Interviewer: What kind of surface does this minibinder have to cover?

Designer: A mostly helical patch on a DUF222 domain-containing protein from Actinomycetota, where hydrophobic side chains lie among charged and polar ones. All structures here, and all verdicts on whether binding rises, falls or holds, are computed rather than measured.

Interviewer: The target sequence is: MFSDAPPAADDNGMLELLGERKLAGELFNITWDYLAMQSRTPAQDDSMIHAAHASRWHWGKVGGAEQWAIGDWLCSRVYAVLGRGDQSLYHAQRCLAVCEEYEIGSFVPASAHEALARAHAVRGDMDAARAERNLAYGAAIDLDDDDRGVIEADLATVPITE

The binder starts as: MFEDLSEESQEKLKELLRRWFKMPRFFSPSQLEWEQEVIKDIARENGISPSEVIEILRELKER

Computed backbone of the complex, before any changes:
Amino acid sequence: MFSDAPPAADDNGMLELLGERKLAGELFNITWDYLAMQSRTPAQDDSMIHAAHASRWHWGKVGGAEQWAIGDWLCSRVYAVLGRGDQSLYHAQRCLAVCEEYEIGSFVPASAHEALARAHAVRGDMDAARAERNLAYGAAIDLDDDDRGVIEADLATVPITE
Amino acid sequence: MFEDLSEESQEKLKELLRRWFKMPRFFSPSQLEWEQEVIKDIARENGISPSEVIEILRELKER
């Protein structure tokens, strides 16, 4: 057993918080490494799902509302890529709910609508997908060029069929 | 409270905030190391704990 006395709270607390942030960010990057693959084995699909949820879990411990929303956005993307539209929709709705509850004023509300559009498209509900795409564009209008460009690039990949 | 920090620490914390919540395609290890050092510096300069600096950062984001 380790010492009964805890380590100094300031040093240990900082290491724990920054370690959780490091894990959240690294797992985010790992998830994107999987998403970028042209094809995946079932084991790699499982690892991608685990990495996305682990990233969200660590953001839940050390992040703020924007990072909680981004974590759910990532989970939504993973399920959309796997063709699991209902799970994708669940996480997209959580992302938007956090944006609304905490009145997030950055790019993240636009990303939430982008995730909703993608989830609906995967589910085959193209009317809802188009409606959410329009809301994502609307939320992106006043963003700076860099943030708006990322949103528009993401929206271009939403599988809406006409 | 953010307003109780020195002006120098207030500027350091604003830069940290800008980078902390920006959504990147990639989370850089060197950024994470820089974040740790900035938090330690602010704590030291203002006689507070690193955990208190992180709480101020979270509060500032919510404004």
């Amino acid at each position: 057993m380790f010492s009964d006395a805890p380590p100094a709270a300031d040093d240990n607390g900082m290491l724990e918080l920054l370690g959780e942030r490091k894990l959240a960010g690294e797992l985010f990057n790992i998830t994107w490494d999987y998403l970028a693959m042209q094809s995946r084995t079932p084991a790699q699909d499982d690892s991608m799902i685990h990495a996305a949820h682990a990233s969200r879990w660590h953001w839940g411990k050390v992040g703020g509302a924007e990072q909680w929303a981004i974590g759910d956005w990532l989970c939504s993307r993973v399920y959309a890529v796997l063709g699991r539209g209902d799970q994708s929709l669940y996480h997209a709705q959580r992302c938007l709910a956090v944006c609304e509850e905490y009145e997030i004023g950055s790019f993240v509300p636009a990303s939430a609508h982008e995730a909703l559009a993608r989830a609906h498209a995967v589910r085959g509900d193209m009317d809802a997908a188009r409606a959410e795409r329009n809301l994502a564009y609307g939320a992106a209008i006043d963003l700076d060029d860099d943030d708006r460009g990322v949103i528009e690039a993401d929206l271009a990949t939403v599988p809406i069929t006409e | 409270m953010f307003e109780d920090l020195s002006e120098e620490s207030q500027e350091k914390l604003k830069e940290l905030l800008r980078r902390w919540f920006k959504m990147p395609r990639f989370f850089s290890p060197s950024q994470l190391e820089w974040e740790q050092e900035v938090i330690k510096d602010i704590a030291r300069e203002n006689g507070i704990s690193p955990s208190e600096v992180i709480e101020i950062l979270r509060e500032l984001k919510e404004r």

What happens with W20Y and F27N together in the binder's first loop?

Designer: Predicted binding is weaker than for the parent sequence, meaning the best design so far. Neither design has a reliable placement on the target, so contacts cannot explain the loss.

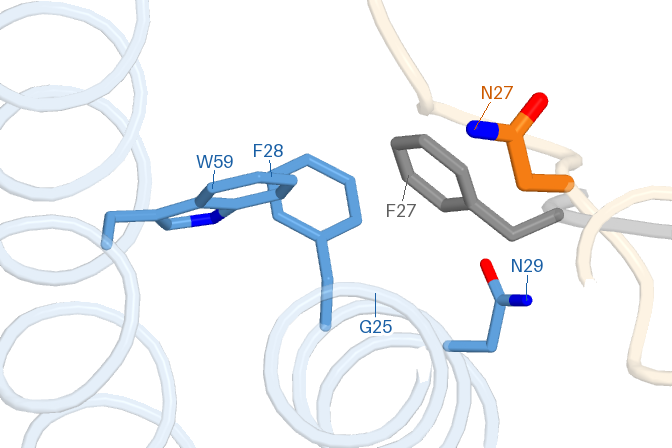
F27N near target G25, F28, N29 and W59, with the old side chain gray, the new one orange and target residues blue. These views use one predicted model apiece and draw its polar contacts as dashes; a bond that most other predictions lack is treated as absent in the text.

Interviewer: What about K40H, in the binder's second helix?

Designer: Predicted binding is essentially unchanged. Histidine is shorter and usually uncharged, but the binder's placement remains uncertain, and K40 stays.

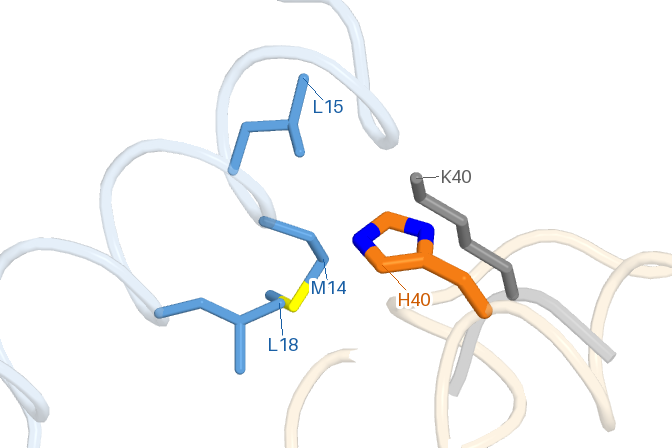
K40H with target M14, L15 and L18.

Interviewer: And F27Q, in the loop?

Designer: This mutant has weaker predicted binding. There is no trustworthy arrangement to inspect, though the loss with a polar amide suggests that the aromatic ring is useful.

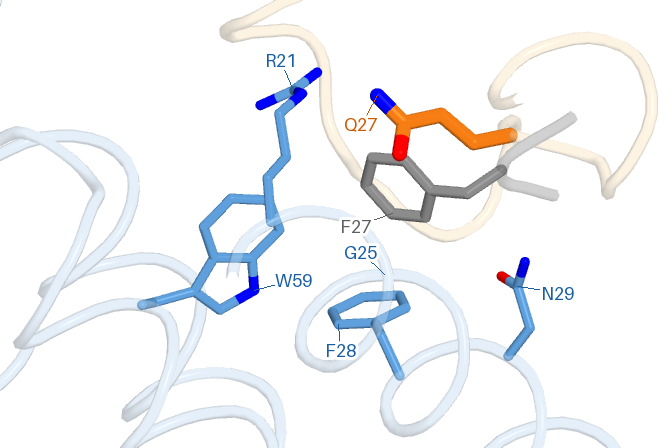
F27Q with target R21, G25, F28, N29 and W59.

Interviewer: What does W20Y do alone?

Designer: It leaves predicted binding about the same, with the placement still unresolved. Since this aromatic exchange is tolerated, F27N is the likelier cause of the earlier pair's loss. The starting design remains the parent sequence.

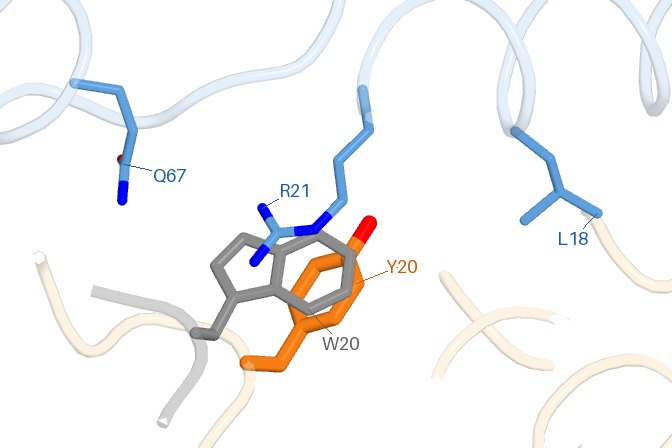
W20Y with target L18, R21 and Q67.

Interviewer: How does M23A, in the same loop, fare?

Designer: Predicted binding is far stronger, and the binder now has a well-defined placement. A23 sits against target E66, I70 and F107, and its backbone hydrogen-bonds to E66. Methionine has no reliable contacts to compare, but a small methyl group plausibly lets the loop settle closer. M23A is carried forward.

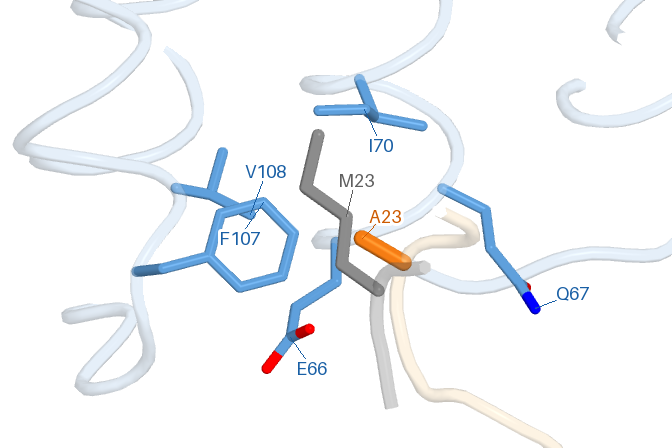
M23A, with the old binder laid onto the new pose, near target E66, Q67, I70 and F107.

Interviewer: And the binder's neighboring K22H?

Designer: It weakens predicted binding. Both residues make a backbone hydrogen bond to target Q67. Elsewhere, binder F21 gains contact with target G63 while binder L32 loses target R21, so the cost may be indirect.

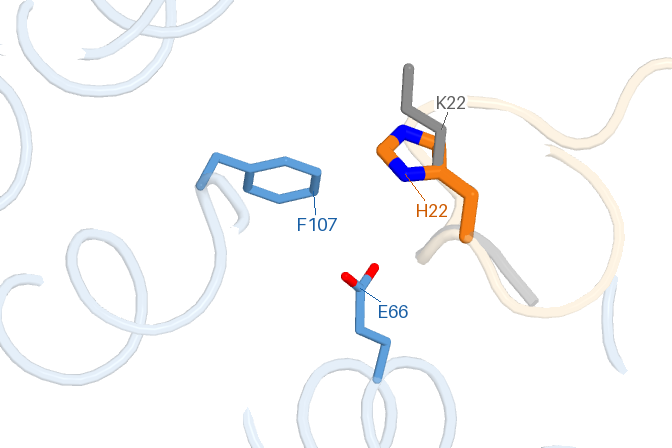
Binder K22H with target E66 and F107.

Interviewer: What about F27S in the loop with S51T in the third helix?

Designer: Predicted binding is far weaker, and the placement becomes uncertain. In the parent sequence, F27 lies against target K22, G25 and W59, with a backbone hydrogen bond to target N29, whereas S51 only grazes target D11 and M14. Losing the ring probably matters more, though neither substitution is isolated.

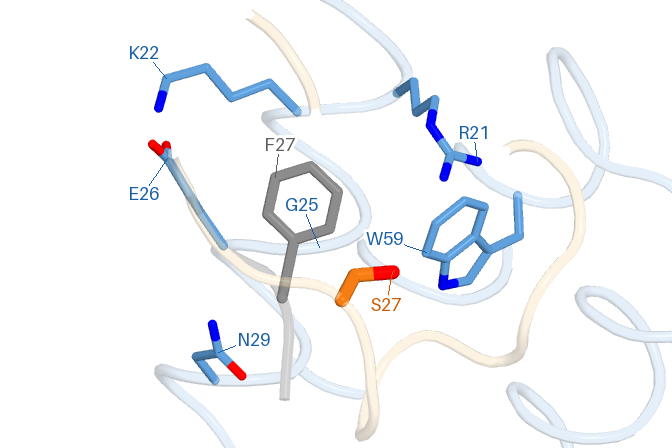
F27S with target K22, G25, N29 and W59.

Interviewer: And A23R with F27L?

Designer: Again, predicted binding is much weaker, with no dependable placement. Arginine may crowd alanine's spot by target E66, I70 and F107, and leucine lacks phenylalanine's flat face. Either or both could be responsible.

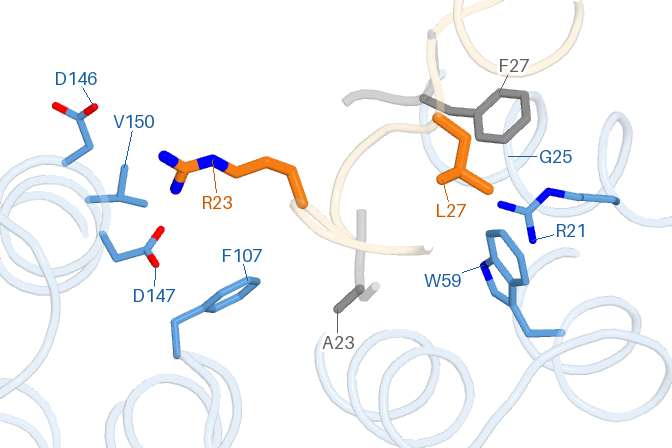
A23R and F27L, laid onto the earlier design's pose, near target G25, W59, F107 and D147.

Interviewer: What comes of R19V in the first helix plus P29L in the second?

Designer: Stronger predicted binding. Binder position 19 only brushes target R21 either way. P29 has no consistent contact, but L29 rests against target K22, plausibly along its hydrocarbon stem. Binder F27 also gains target E26, while binder I54 loses target L17. The credit cannot be divided, and both substitutions join the parent sequence.

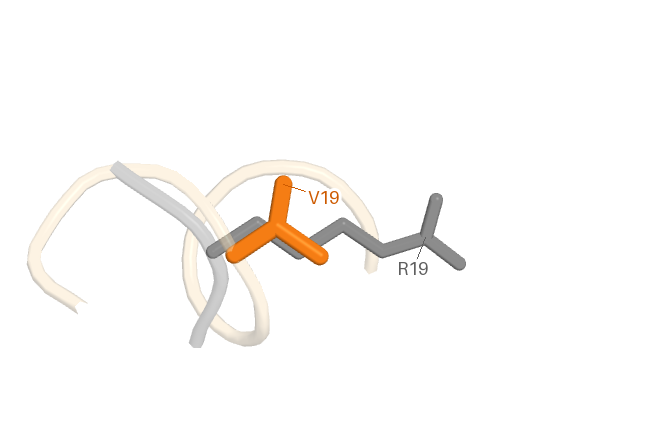
R19V, with no target residue close enough to be drawn.

Interviewer: How about S49D, in the loop before the third helix?

Designer: That makes predicted binding far weaker. Serine touches and hydrogen-bonds to target D10. Aspartate loses that bond and puts a negative charge near target D11, so repulsion is a likely cause. The binder shifts, and its W20, A23 and P24 lose target L17, F107 and F28, respectively.

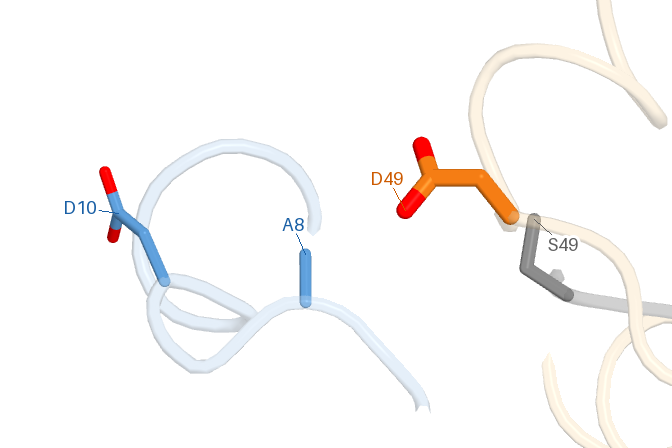
S49D with target A8 and D10.

Interviewer: And R25A, in the first loop?

Designer: Predicted binding is much weaker. Arginine lies along target D147 and V150 and forms a salt bridge with D147, while alanine merely skims target F28 and F107. The binder shifts, and its P24 loses target F28 and W59. A sizeable side chain seems to help hold this loop in place.

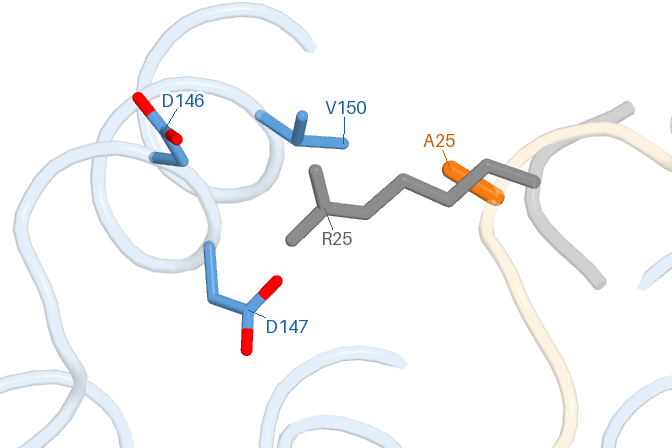
R25A with target D146, D147 and V150.

Interviewer: What does L32F do in the second helix?

Designer: It gives stronger predicted binding. Leucine contacts target R21 and K22, and phenylalanine keeps both while reaching target L18. The larger ring probably covers more hydrophobic surface, although binder L29 loses its contact with target K22. L32F is kept.

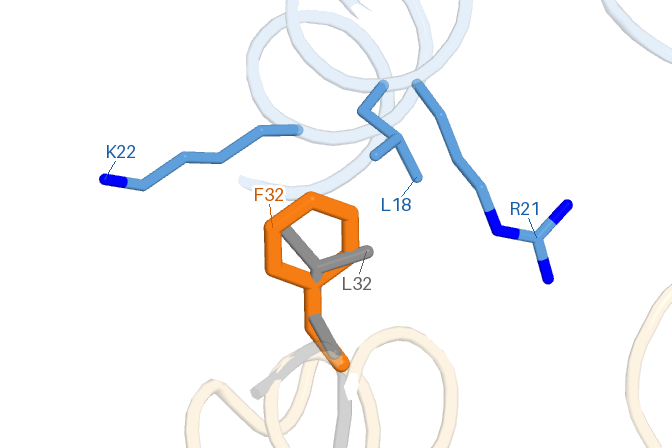
L32F with target L18, R21 and K22.

Interviewer: And R25S on that parent sequence?

Designer: Predicted binding comes out weaker. Arginine here contacts target F107, D147 and V150, including the salt bridge, whereas serine only grazes target F28 and N29. Like alanine, it appears too short for the site.

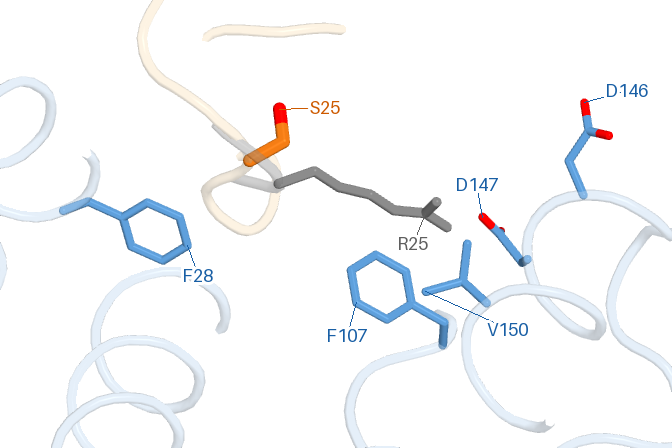
R25S with target F28, F107, D147 and V150.

Interviewer: What about the charge reversal E55R, in the third helix?

Designer: Predicted binding holds about level. Neither side chain makes lasting contact with the target, which is probably why the charge matters little. E55 stays.

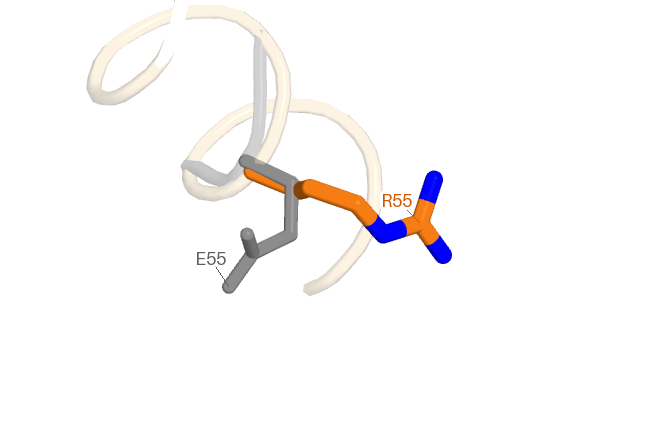
E55R, with no target residue near enough to show.

Interviewer: And V19T together with S51E?

Designer: The pair has weaker predicted binding. Binder position 19 still just brushes target R21, and position 51 skims target G13 as well as M14. Binder I54 even regains target L17, so the contacts offer no clear explanation.

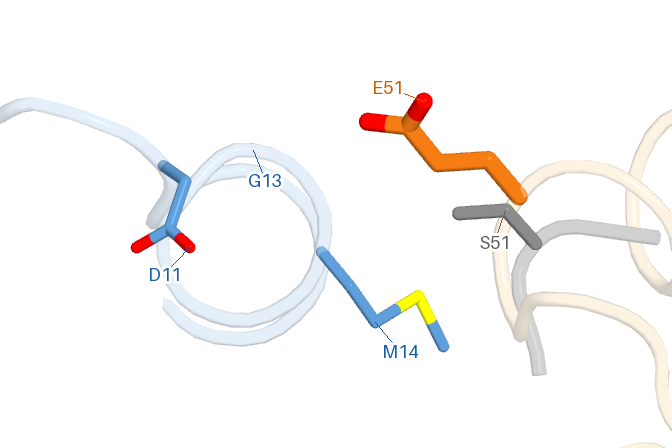
S51E with target D11, G13 and M14.

Interviewer: How does F21L, in the first loop, turn out?

Designer: Its predicted binding is far weaker. Phenylalanine has only glancing contact with target E66 and Q67. Leucine makes a backbone hydrogen bond to Q67, and binder W20 gains target L18. These apparent gains do not account for the loss.

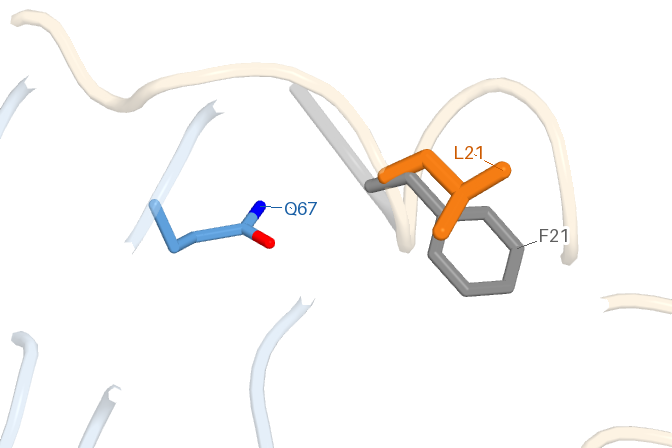
F21L with target Q67.

Interviewer: What about R25K?

Designer: Predicted binding is about the same. Lysine keeps the salt bridge to target D147 and still rests on target F107, though it gives up V150. Being long and positively charged, it seems able to do much of arginine's job. The parent sequence retains R25.

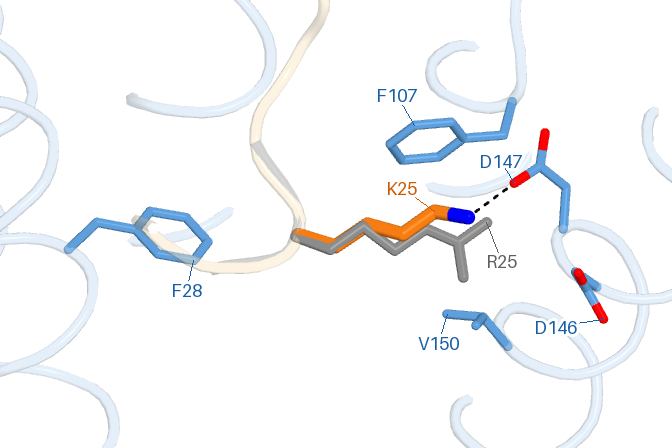
R25K with target F28, F107, D147 and V150.

Interviewer: And F21W?

Designer: This mutant has weaker predicted binding. Where phenylalanine skims target E66 and Q67, tryptophan settles against target G63 and G64, and binder W20 and I54 gain target L18 and L17, respectively. The added contacts leave the loss unexplained. With both a smaller and a larger replacement losing, phenylalanine may suit the loop's own shape. F21 stays.

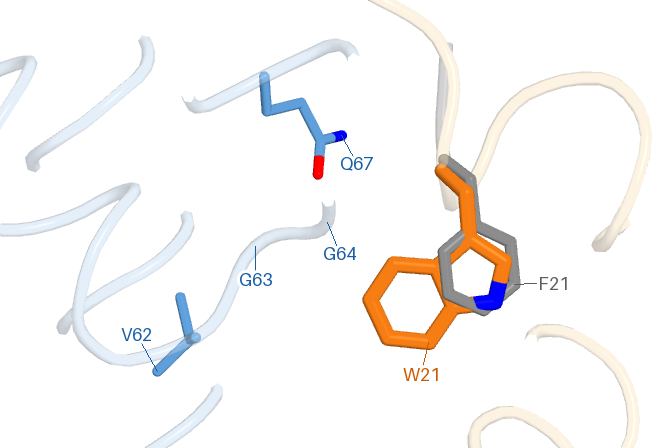
F21W with target V62, G63, G64 and Q67.

Interviewer: What happens when R25L is paired with P50G, at the start of the third helix?

Designer: Predicted binding hardly changes. Leucine stays against target F107 but loses V150 and the salt bridge with D147. Proline lies on target M14, which glycine only brushes. Elsewhere, binder S51 gains a hydrogen bond to the backbone of target M14, binder W20 and I54 pick up target L18 and L17, and binder I39 loses M14. Bulk at position 25 may matter more than charge, or the new contacts may offset the missing salt bridge. Neither substitution is kept.

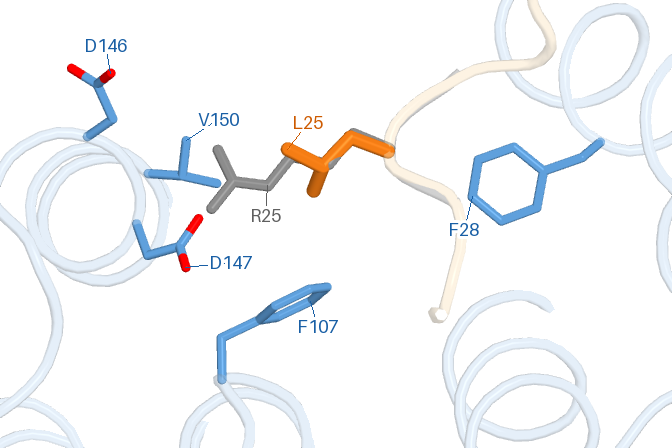
R25L with target F28, F107, D147 and V150.

Interviewer: Which design comes out best overall?

Designer: The one carrying R19V, M23A, P29L and L32F, with far stronger predicted binding than the start and a well-defined modelled interface. Its sequence is: MFEDLSEESQEKLKELLRVWFKAPRFFSLSQFEWEQEVIKDIARENGISPSEVIEILRELKER

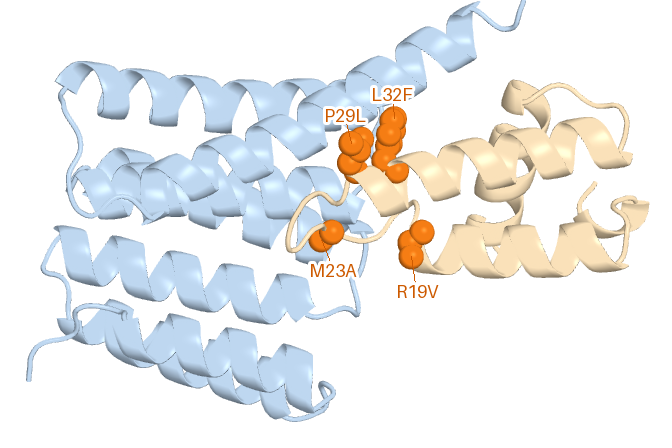
The whole final complex, with the target pale blue, the binder pale orange and the side chains that differ from the start as orange spheres.

Interviewer: So what does this target want from a binder?

Designer: The predictions favor a closely fitting loop from binder position 20 to 27. W20 lies on target L17 and R21, a small alanine at 23 fits against target E66, I70 and F107, and P24 meets target F28, W59 and I70. The loop's backbone adds hydrogen bonds to target R21, N29, E66 and Q67. Position 25 does best with enough side chain to rest on target F107, and arginine or lysine can also pair with target D147. Phenylalanine is favored at both 21 and 27.

On the binder's helices, the predictions favor an aromatic ring at 32, against target L18, R21 and K22. Binder E35 forms a salt bridge with target R21, binder Q36 meets target L18, and the binder's nonpolar I39, P50 and I54 gather around target M14. They argue against very short side chains at 25, polar ones at 27, bulk at 23, histidine at 22, and a negative charge at 49, next to target D10 and D11.